The target was the MADF domain-containing protein from Acanthoscelides obtectus.

Target sequence: MNHLKIDTELLISAIESKNCIWDIACDEYKNRDIKNAAFLEVAAVVVHEFDRLSEKEKHETVLLIQKRWKTARDAYVRDRAKL

Starting antibody Fv, numbered sequentially along each chain: VH: EVQLVESGGGLVQPGGSLRLSCATSGFAFRYFAMSWVRQPPGKALEWLGFIRNSPSGGTTEYSASVKGRFSISRDNSQSILYLQMNTLRAEDSATYYCARLLMFLRVFNYWGQGTSVTVSS VL: DIVMTQSPSSLAVSAGEKVTMSCKSSQSLFNSKNGKNGLAWYQQKPGQSPKLLIYWASRRYSGVPDRFTGSGSGTDFTLTINGVQAEDLAVYYCKQSLNGFTFGGGTKLELK

A model of the two together, with the target as the first chain:
Amino acid sequence: MNHLKIDTELLISAIESKNCIWDIACDEYKNRDIKNAAFLEVAAVVVHEFDRLSEKEKHETVLLIQKRWKTARDAYVRDRAKL
Amino acid sequence: EVQLVESGGGLVQPGGSLRLSCATSGFAFRYFAMSWVRQPPGKALEWLGFIRNSPSGGTTEYSASVKGRFSISRDNSQSILYLQMNTLRAEDSATYYCARLLMFLRVFNYWGQGTSVTVSS
Amino acid sequence: DIVMTQSPSSLAVSAGEKVTMSCKSSQSLFNSKNGKNGLAWYQQKPGQSPKLLIYWASRRYSGVPDRFTGSGSGTDFTLTINGVQAEDLAVYYCKQSLNGFTFGGGTKLELK
């Protein structure tokens, strides 16, 4: 399976409860390990049978989800004109 | 396919109570916030309240017009949203819609067909 | 409370014409946390439930035709339909999402 289909609205909705991923005022936002653990939980929600994937596949999937979130965040949350 | 189907509307006397249901399918219900919105005949839409998704604690918020009289709950195992309406008044007569709330965008991106409530003596 | 005022209440146009309708809020809808205006537009065709068209004042929701354009910021917002089609006959509602949710009174679009 070379192309992962992710429901973007499910992704955004699953991230809603993970303050460390999106809330820059949250202390955990600065903690890479806490963010990575949160993204693993998000992956389990948005990826069918995520727990059945190999450790390599899980790692690659989480990277894809982080990339999809960054794209959605740039489209939905951040104002690029201020950078 | 995302589906939302309201039911439980009808005729009720002032001061009465009614419970509406919204049966959902085609999406992972427990991970979405949900909302109720009403529309009196020939009038504008009015937001009533929302309930957060389960990972966010399933907490509720209400408009001032219904706070204390209406209660929103959810059954994640059956994928059903509920609206309990108490102390009903004539001005509560409307079509009641359930809607899926995308909280990051704060928009209602899927709506049911509505169920009609008439409060009349 | 934030008051949402839409104008005109109704209008009639010929197919293919450009339509503009206004939505004004009693307070700025700019959200400093995300840099977006908490303003959305919904379409409600006769006998149907509403459909989301525009969020954050100017972003088209998935599947919404390019002829629908949202603009404005702060307290003044506009929905524009470039080349109205028969299926666009509806009432259009704006909605604020900065503090709770409040819909405007709607603008009814009719074809001549």

All structures and outcomes here were computed predictions, and none came from an assay.

## Variant 1: VH Ala33

Histidine in place of VH Ala33, in CDR-H1, reduced predicted binding. The alanine had no consistent contact, whereas histidine hydrogen-bonded to target Glu16, and VL Trp56 gained packing against target Val77. However, VH Asn53 lost its hydrogen bond to the backbone of target Ser13, which may have outweighed those gains. The starting design remained the baseline.

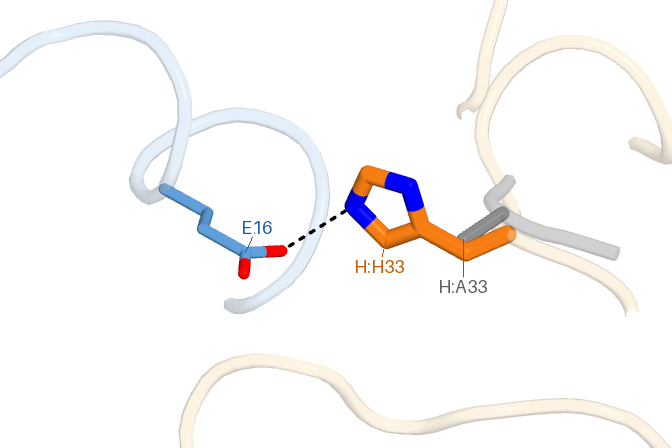
Histidine in place of VH Ala33 beside target Glu16, with the old side chain gray, the new one orange and the target blue. The close-ups each come from a single predicted structure, whose polar contacts are dashed; only those that persist from model to model count as bonds in the text.

## Variant 2: VH Asn53 and Asn109

Serine in place of VH Asn53 (CDR-H2), with aspartate in place of VH Asn109 (CDR-H3), gave weaker predicted binding. Asn53 had hydrogen-bonded to the target's Glu16 and Ser13 backbone, and Asn109 to target Glu9. Neither replacement held a contact, and the antibody docked differently. Serine may have been too short and aspartate repelled by Glu9, but their effects could not be separated.

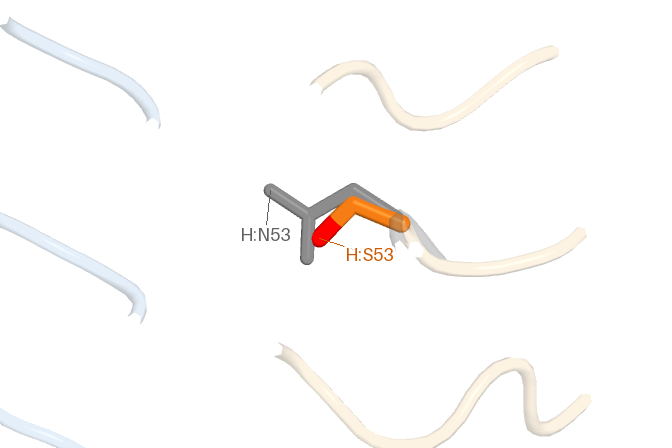
Serine in place of VH Asn53, with the old binder superimposed on the new pose.

## Variant 3: VH Arg100 and VL Arg59

With threonine in place of both VH Arg100 (CDR-H3) and VL Arg59 (CDR-L2), predicted binding was much weaker. Arg100 had formed a salt bridge with target Glu9, while Arg59 only grazed target Ala75. Losing the salt bridge seemed the likelier cause, though the variant could not be placed reliably enough to read its contacts.

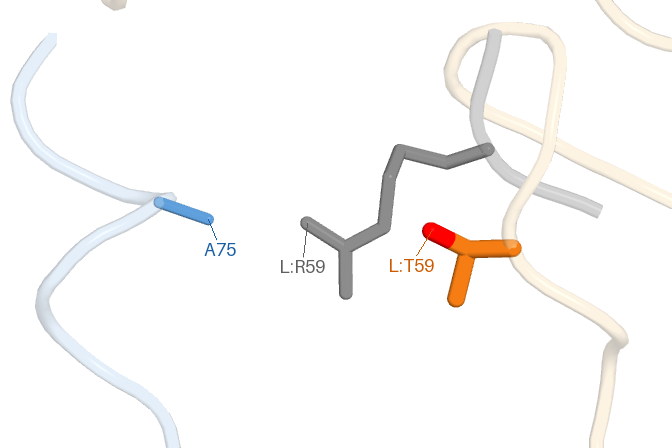
Threonine in place of VL Arg59, shown with target Ala75.

## Variant 4: VH Ala28

Lysine in place of VH Ala28, in CDR-H1, improved predicted binding. Alanine had scarcely reached target Leu10. Lysine packed against it and hydrogen-bonded to the backbone of target Val45, a pairing that suits a long hydrocarbon stem ending in an amine. This variant became the baseline.

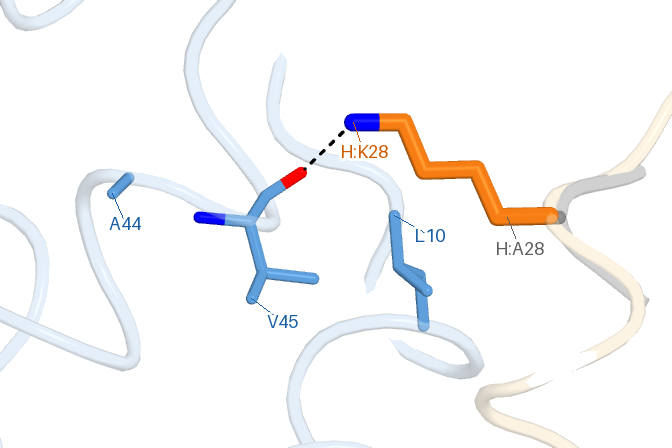
Lysine in place of VH Ala28, with target Leu10, Ala44 and Val45.

## Variant 5: VH Pro55

Serine in place of VH Pro55, in CDR-H2, weakened predicted binding. Both residues merely brushed target Ser17, so the local contacts did not explain the result. Elsewhere, VL Lys36 lost a hydrogen bond to the backbone of target Tyr76. Proline's rigid ring may have been holding its loop in a useful shape.

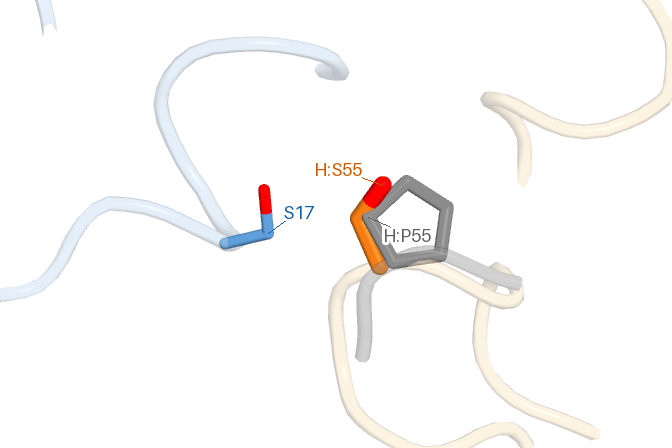
Serine in place of VH Pro55, near target Ser17.

## Variant 6: VH Phe104

With leucine in place of VH Phe104, in CDR-H3, predicted binding was stronger. Both side chains nestled against target Ile12, Ile15, Glu16, Trp22 and Trp69, so no new partner accounted for the gain. The smaller, more flexible leucine perhaps fitted this mostly hydrophobic patch better than a flat ring. Leu104 joined Lys28 in the baseline.

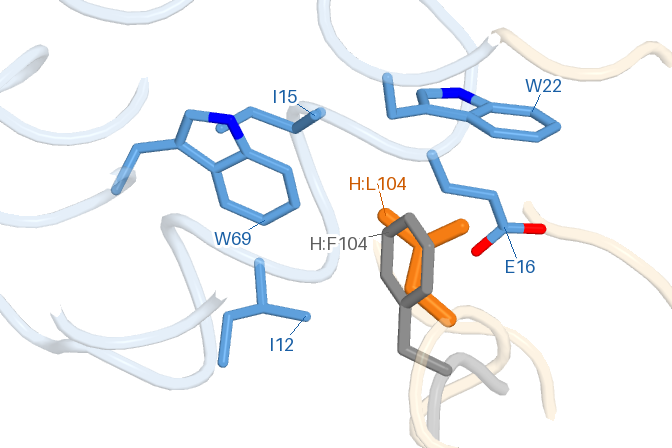
Leucine in place of VH Phe104, among target Ile12, Ile15, Glu16, Trp22 and Trp69.

## Variant 7: VH Phe32 and VL Gly35

Serine in place of VH Phe32 (CDR-H1) and isoleucine in place of VL Gly35 (CDR-L1) together reduced predicted binding sharply. Phenylalanine had covered Glu9, Leu10 and Ser13 on a target helix, whereas serine only skimmed Ser13. Glycine's backbone had hydrogen-bonded to target Tyr76, but isoleucine made no lasting contact.

The backbone of VH Tyr31 also lost its hydrogen bond to target Ser13, although VH Tyr110 gained one to target Glu9. Either substitution could have contributed to the drop.

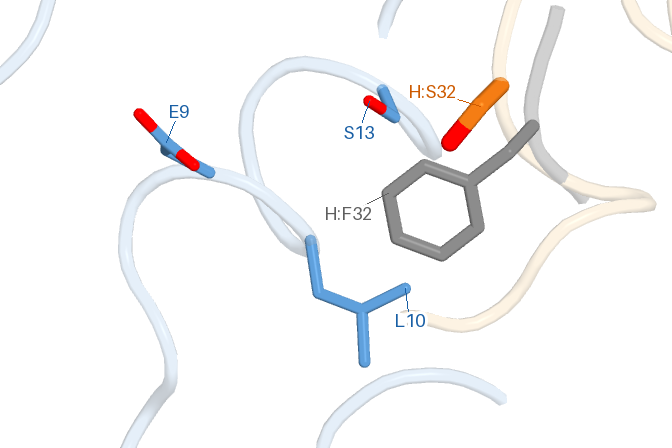
Serine in place of VH Phe32, with target Glu9, Leu10 and Ser13.

## Variant 8: VL Tyr55

Histidine in place of VL Tyr55, a framework residue, strengthened predicted binding. The tyrosine had made no regular contact, while histidine rested against target Tyr76, and VL Lys36 stopped packing there. The smaller ring may have settled more easily beside the target's aromatic side chain. His55 was carried forward.

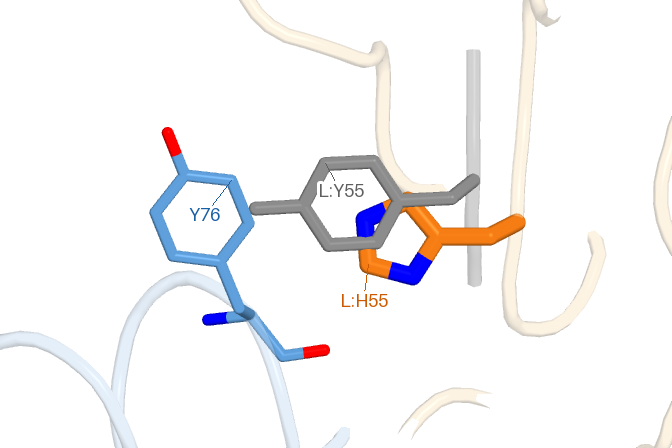
Histidine in place of VL Tyr55, beside target Tyr76.

## Variant 9: VH Lys28 and Leu104

Serine in place of VH Lys28, combined with phenylalanine back in place of VH Leu104, made predicted binding much weaker. Serine lost the hydrogen bond to the target's Val45 backbone and most of the contact with Leu10, though VH Tyr31 now packed on that leucine. Phenylalanine kept the same partners as Leu104. Both substitutions removed residues that had helped individually, so both probably contributed.

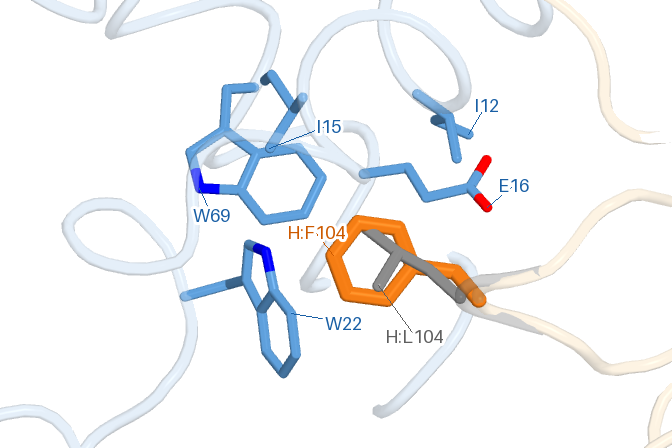
Phenylalanine in place of VH Leu104, among target Ile12, Ile15, Glu16, Trp22 and Trp69.

## Variant 10: VL Lys33

Tyrosine in place of VL Lys33, in CDR-L1, left predicted binding essentially unchanged. Each made only glancing contact with target Ile24, suggesting a position too peripheral for either the charge or the ring to matter much. The baseline kept lysine.

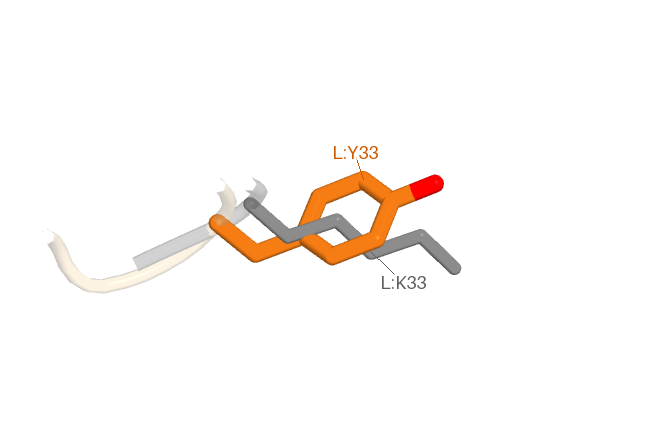
Tyrosine in place of VL Lys33, with no target residue near enough to draw.

## Variant 11: VH Phe32

With valine in place of VH Phe32, predicted binding was greatly reduced. Packing across target Glu9, Leu10 and Ser13 shrank to a faint contact with Ser13. The hydrogen bond from the VH Tyr31 backbone to Ser13 disappeared, as did the salt bridge from VH Arg100 to Glu9.

Hydrophobicity alone was evidently not enough, and the large ring probably helped position its neighbors. This also suggested that losing Phe32 could explain much of variant 7.

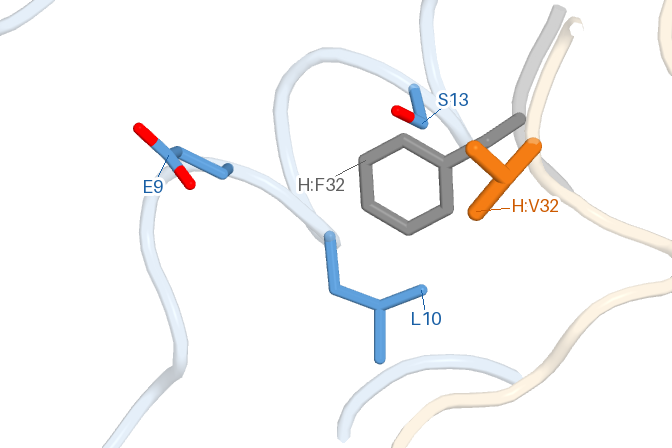
Valine in place of VH Phe32, with target Glu9, Leu10 and Ser13.

## Variant 12: VH Ser56 and VL Arg59

Asparagine in place of VH Ser56 (CDR-H2), plus tyrosine in place of VL Arg59, reduced predicted binding. Serine had only brushed target Glu16 and Ser17, while asparagine hydrogen-bonded to the first and packed against the second. VH Tyr31 also gained packing on target Leu10.

In this baseline, however, Arg59 lay against target Ala75 and hydrogen-bonded to its backbone, whereas tyrosine just grazed target Arg78. That loss may have outweighed the gains, but neither substitution was tested alone.

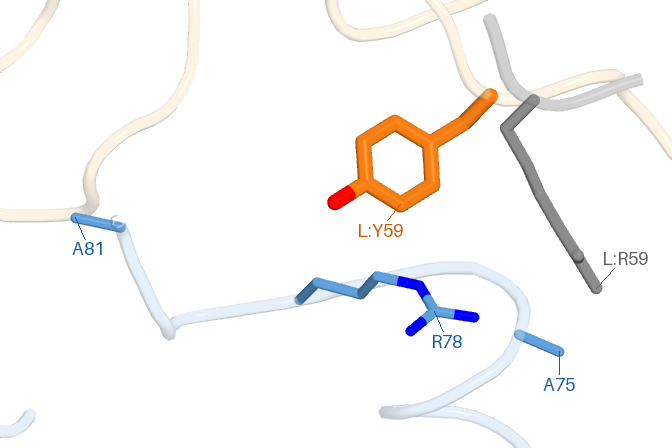
Tyrosine in place of VL Arg59, with target Ala75, Arg78 and Ala81.

## Variant 13: VH Met103

With arginine in place of VH Met103, in CDR-H3, predicted binding was about the same. Arginine kept methionine's packing against target Glu16 and added a salt bridge and a hydrogen bond from its own backbone to that residue. The cost of stripping water from the charges may have offset their attraction. Methionine stayed in the baseline.

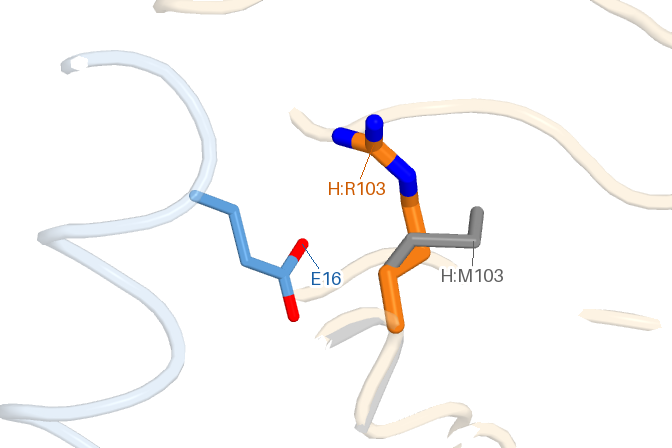
Arginine in place of VH Met103, beside target Glu16.

## Variant 14: VH Lys28

Valine in place of VH Lys28 gave weaker predicted binding. Valine still packed on target Leu10, now joined by VH Tyr31, but its side chain could not hydrogen-bond to the backbone of target Val45. Together with the alanine and serine results, this suggested that lysine's reach and polar tip mattered beyond simple packing.

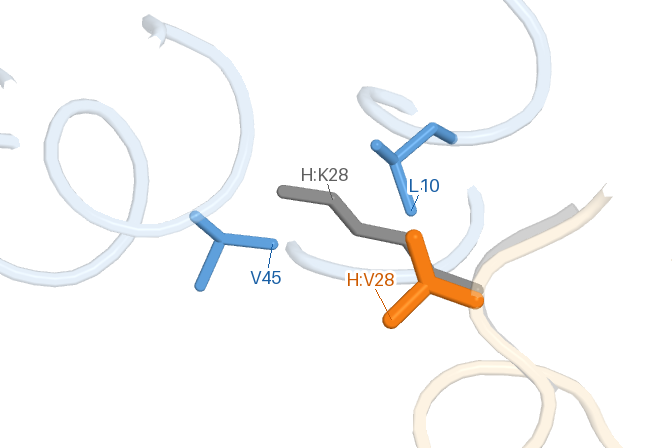
Valine in place of VH Lys28, with target Leu10 and Val45.

## Variant 15: VH Leu102 and VL Trp56

Methionine in place of VH Leu102 (CDR-H3), with proline in place of VL Trp56 (CDR-L2), improved predicted binding. Methionine kept leucine's packing on target Glu9 and also reached Ile12. Tryptophan had contacted target Val77 and hydrogen-bonded to the Tyr76 backbone, while proline packed against Tyr76 instead.

In CDR-L1, VL Asn34 gained hydrogen bonds to the backbones of target Val77 and Asp79, and VL Lys36 gained one to the backbone of target Asp74. Methionine's longer reach and the room freed by removing tryptophan could each have helped, but the credit could not be divided. Both substitutions entered the baseline.

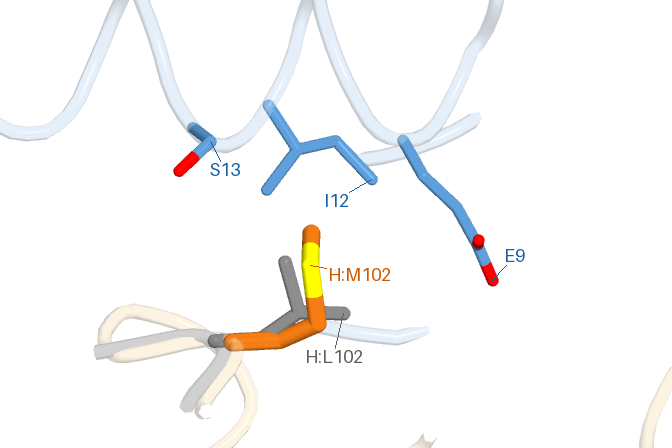
Methionine in place of VH Leu102, with target Glu9, Ile12 and Ser13.

## Variant 16: VH Pro55

With leucine in place of VH Pro55, predicted binding was reduced. Proline had only skimmed target Ser17, whereas leucine packed on target Ala14, and VH Tyr31 gained packing on target Leu10. However, VH Leu105 lost its packing against target Ile12, and VL Asn34 and Lys36 lost their hydrogen bonds to target Val77 and Asp74, respectively. As with serine here, distant contacts suffered, which was consistent with a structural role for proline.

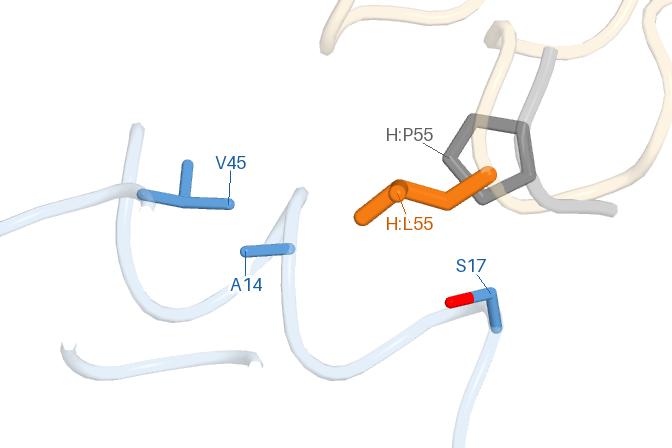
Leucine in place of VH Pro55, with target Ala14, Ser17 and Val45.

## Variant 17: VH Met103

Glycine in place of VH Met103 left predicted binding effectively unchanged. Packing against target Glu16 gave way to a hydrogen bond from the glycine backbone to the same residue. Since methionine, arginine and glycine fared alike, this side chain probably contributed little. The baseline was retained.

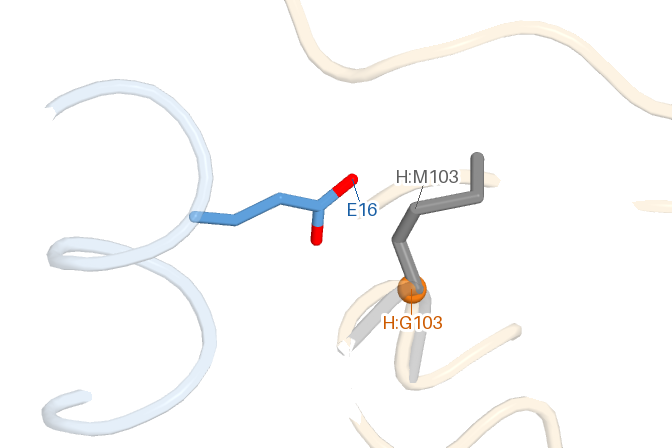
Glycine in place of VH Met103, beside target Glu16.

## The final design and what the predictions favored

The best design was variant 15, with far stronger predicted binding than the start and a confidently modelled interface. It carried VH Lys28, Met102 and Leu104, together with VL His55 and Pro56.

Final sequences: VH: EVQLVESGGGLVQPGGSLRLSCATSGFKFRYFAMSWVRQPPGKALEWLGFIRNSPSGGTTEYSASVKGRFSISRDNSQSILYLQMNTLRAEDSATYYCARLMMLLRVFNYWGQGTSVTVSS VL: DIVMTQSPSSLAVSAGEKVTMSCKSSQSLFNSKNGKNGLAWYQQKPGQSPKLLIHPASRRYSGVPDRFTGSGSGTDFTLTINGVQAEDLAVYYCKQSLNGFTFGGGTKLELK

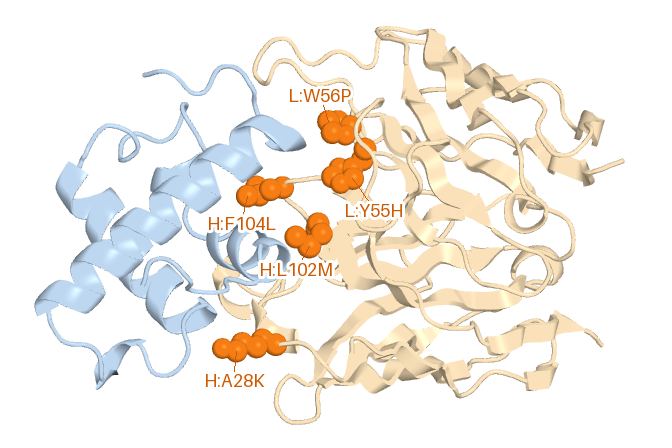
The whole final complex, with the target pale blue, the binder pale orange and the side chains that differ from the start as orange spheres.

Along the target helix from Glu9 to Glu16, the predictions favored close packing supported by polar contacts. That meant a large ring at VH 32, and leucine over phenylalanine at VH 104 for the patch around target Ile12, Ile15, Trp22 and Trp69. VH 28 was best served by a long hydrogen-bond donor spanning target Leu10 and the Val45 backbone. Target Glu9 was met by the positive charge of VH Arg100 and by hydrogen bonds from VH Asn109 and VL Tyr61, while VH Asn53 held the target's Ser13 backbone, although none of these was changed alone.

Around target Tyr76, the predictions favored the compact rings of VL His55 and Pro56, the latter tested only alongside VH Met102. VH Leu105 and VL Arg59 also packed there. VL Asn34 and Lys36 hydrogen-bonded to the neighboring target backbone, and Lys36 formed a salt bridge with target Asp79.

The predictions argued against shrinking VH Phe32, shortening VH Lys28 or replacing VH Pro55. Paired substitutions also cautioned against removing VL Arg59, VH Asn53 or the polar partners of target Glu9. VH 103 and VL 33 tolerated the substitutions tried without benefit, and an added contact with target Glu16 never came with stronger predicted binding.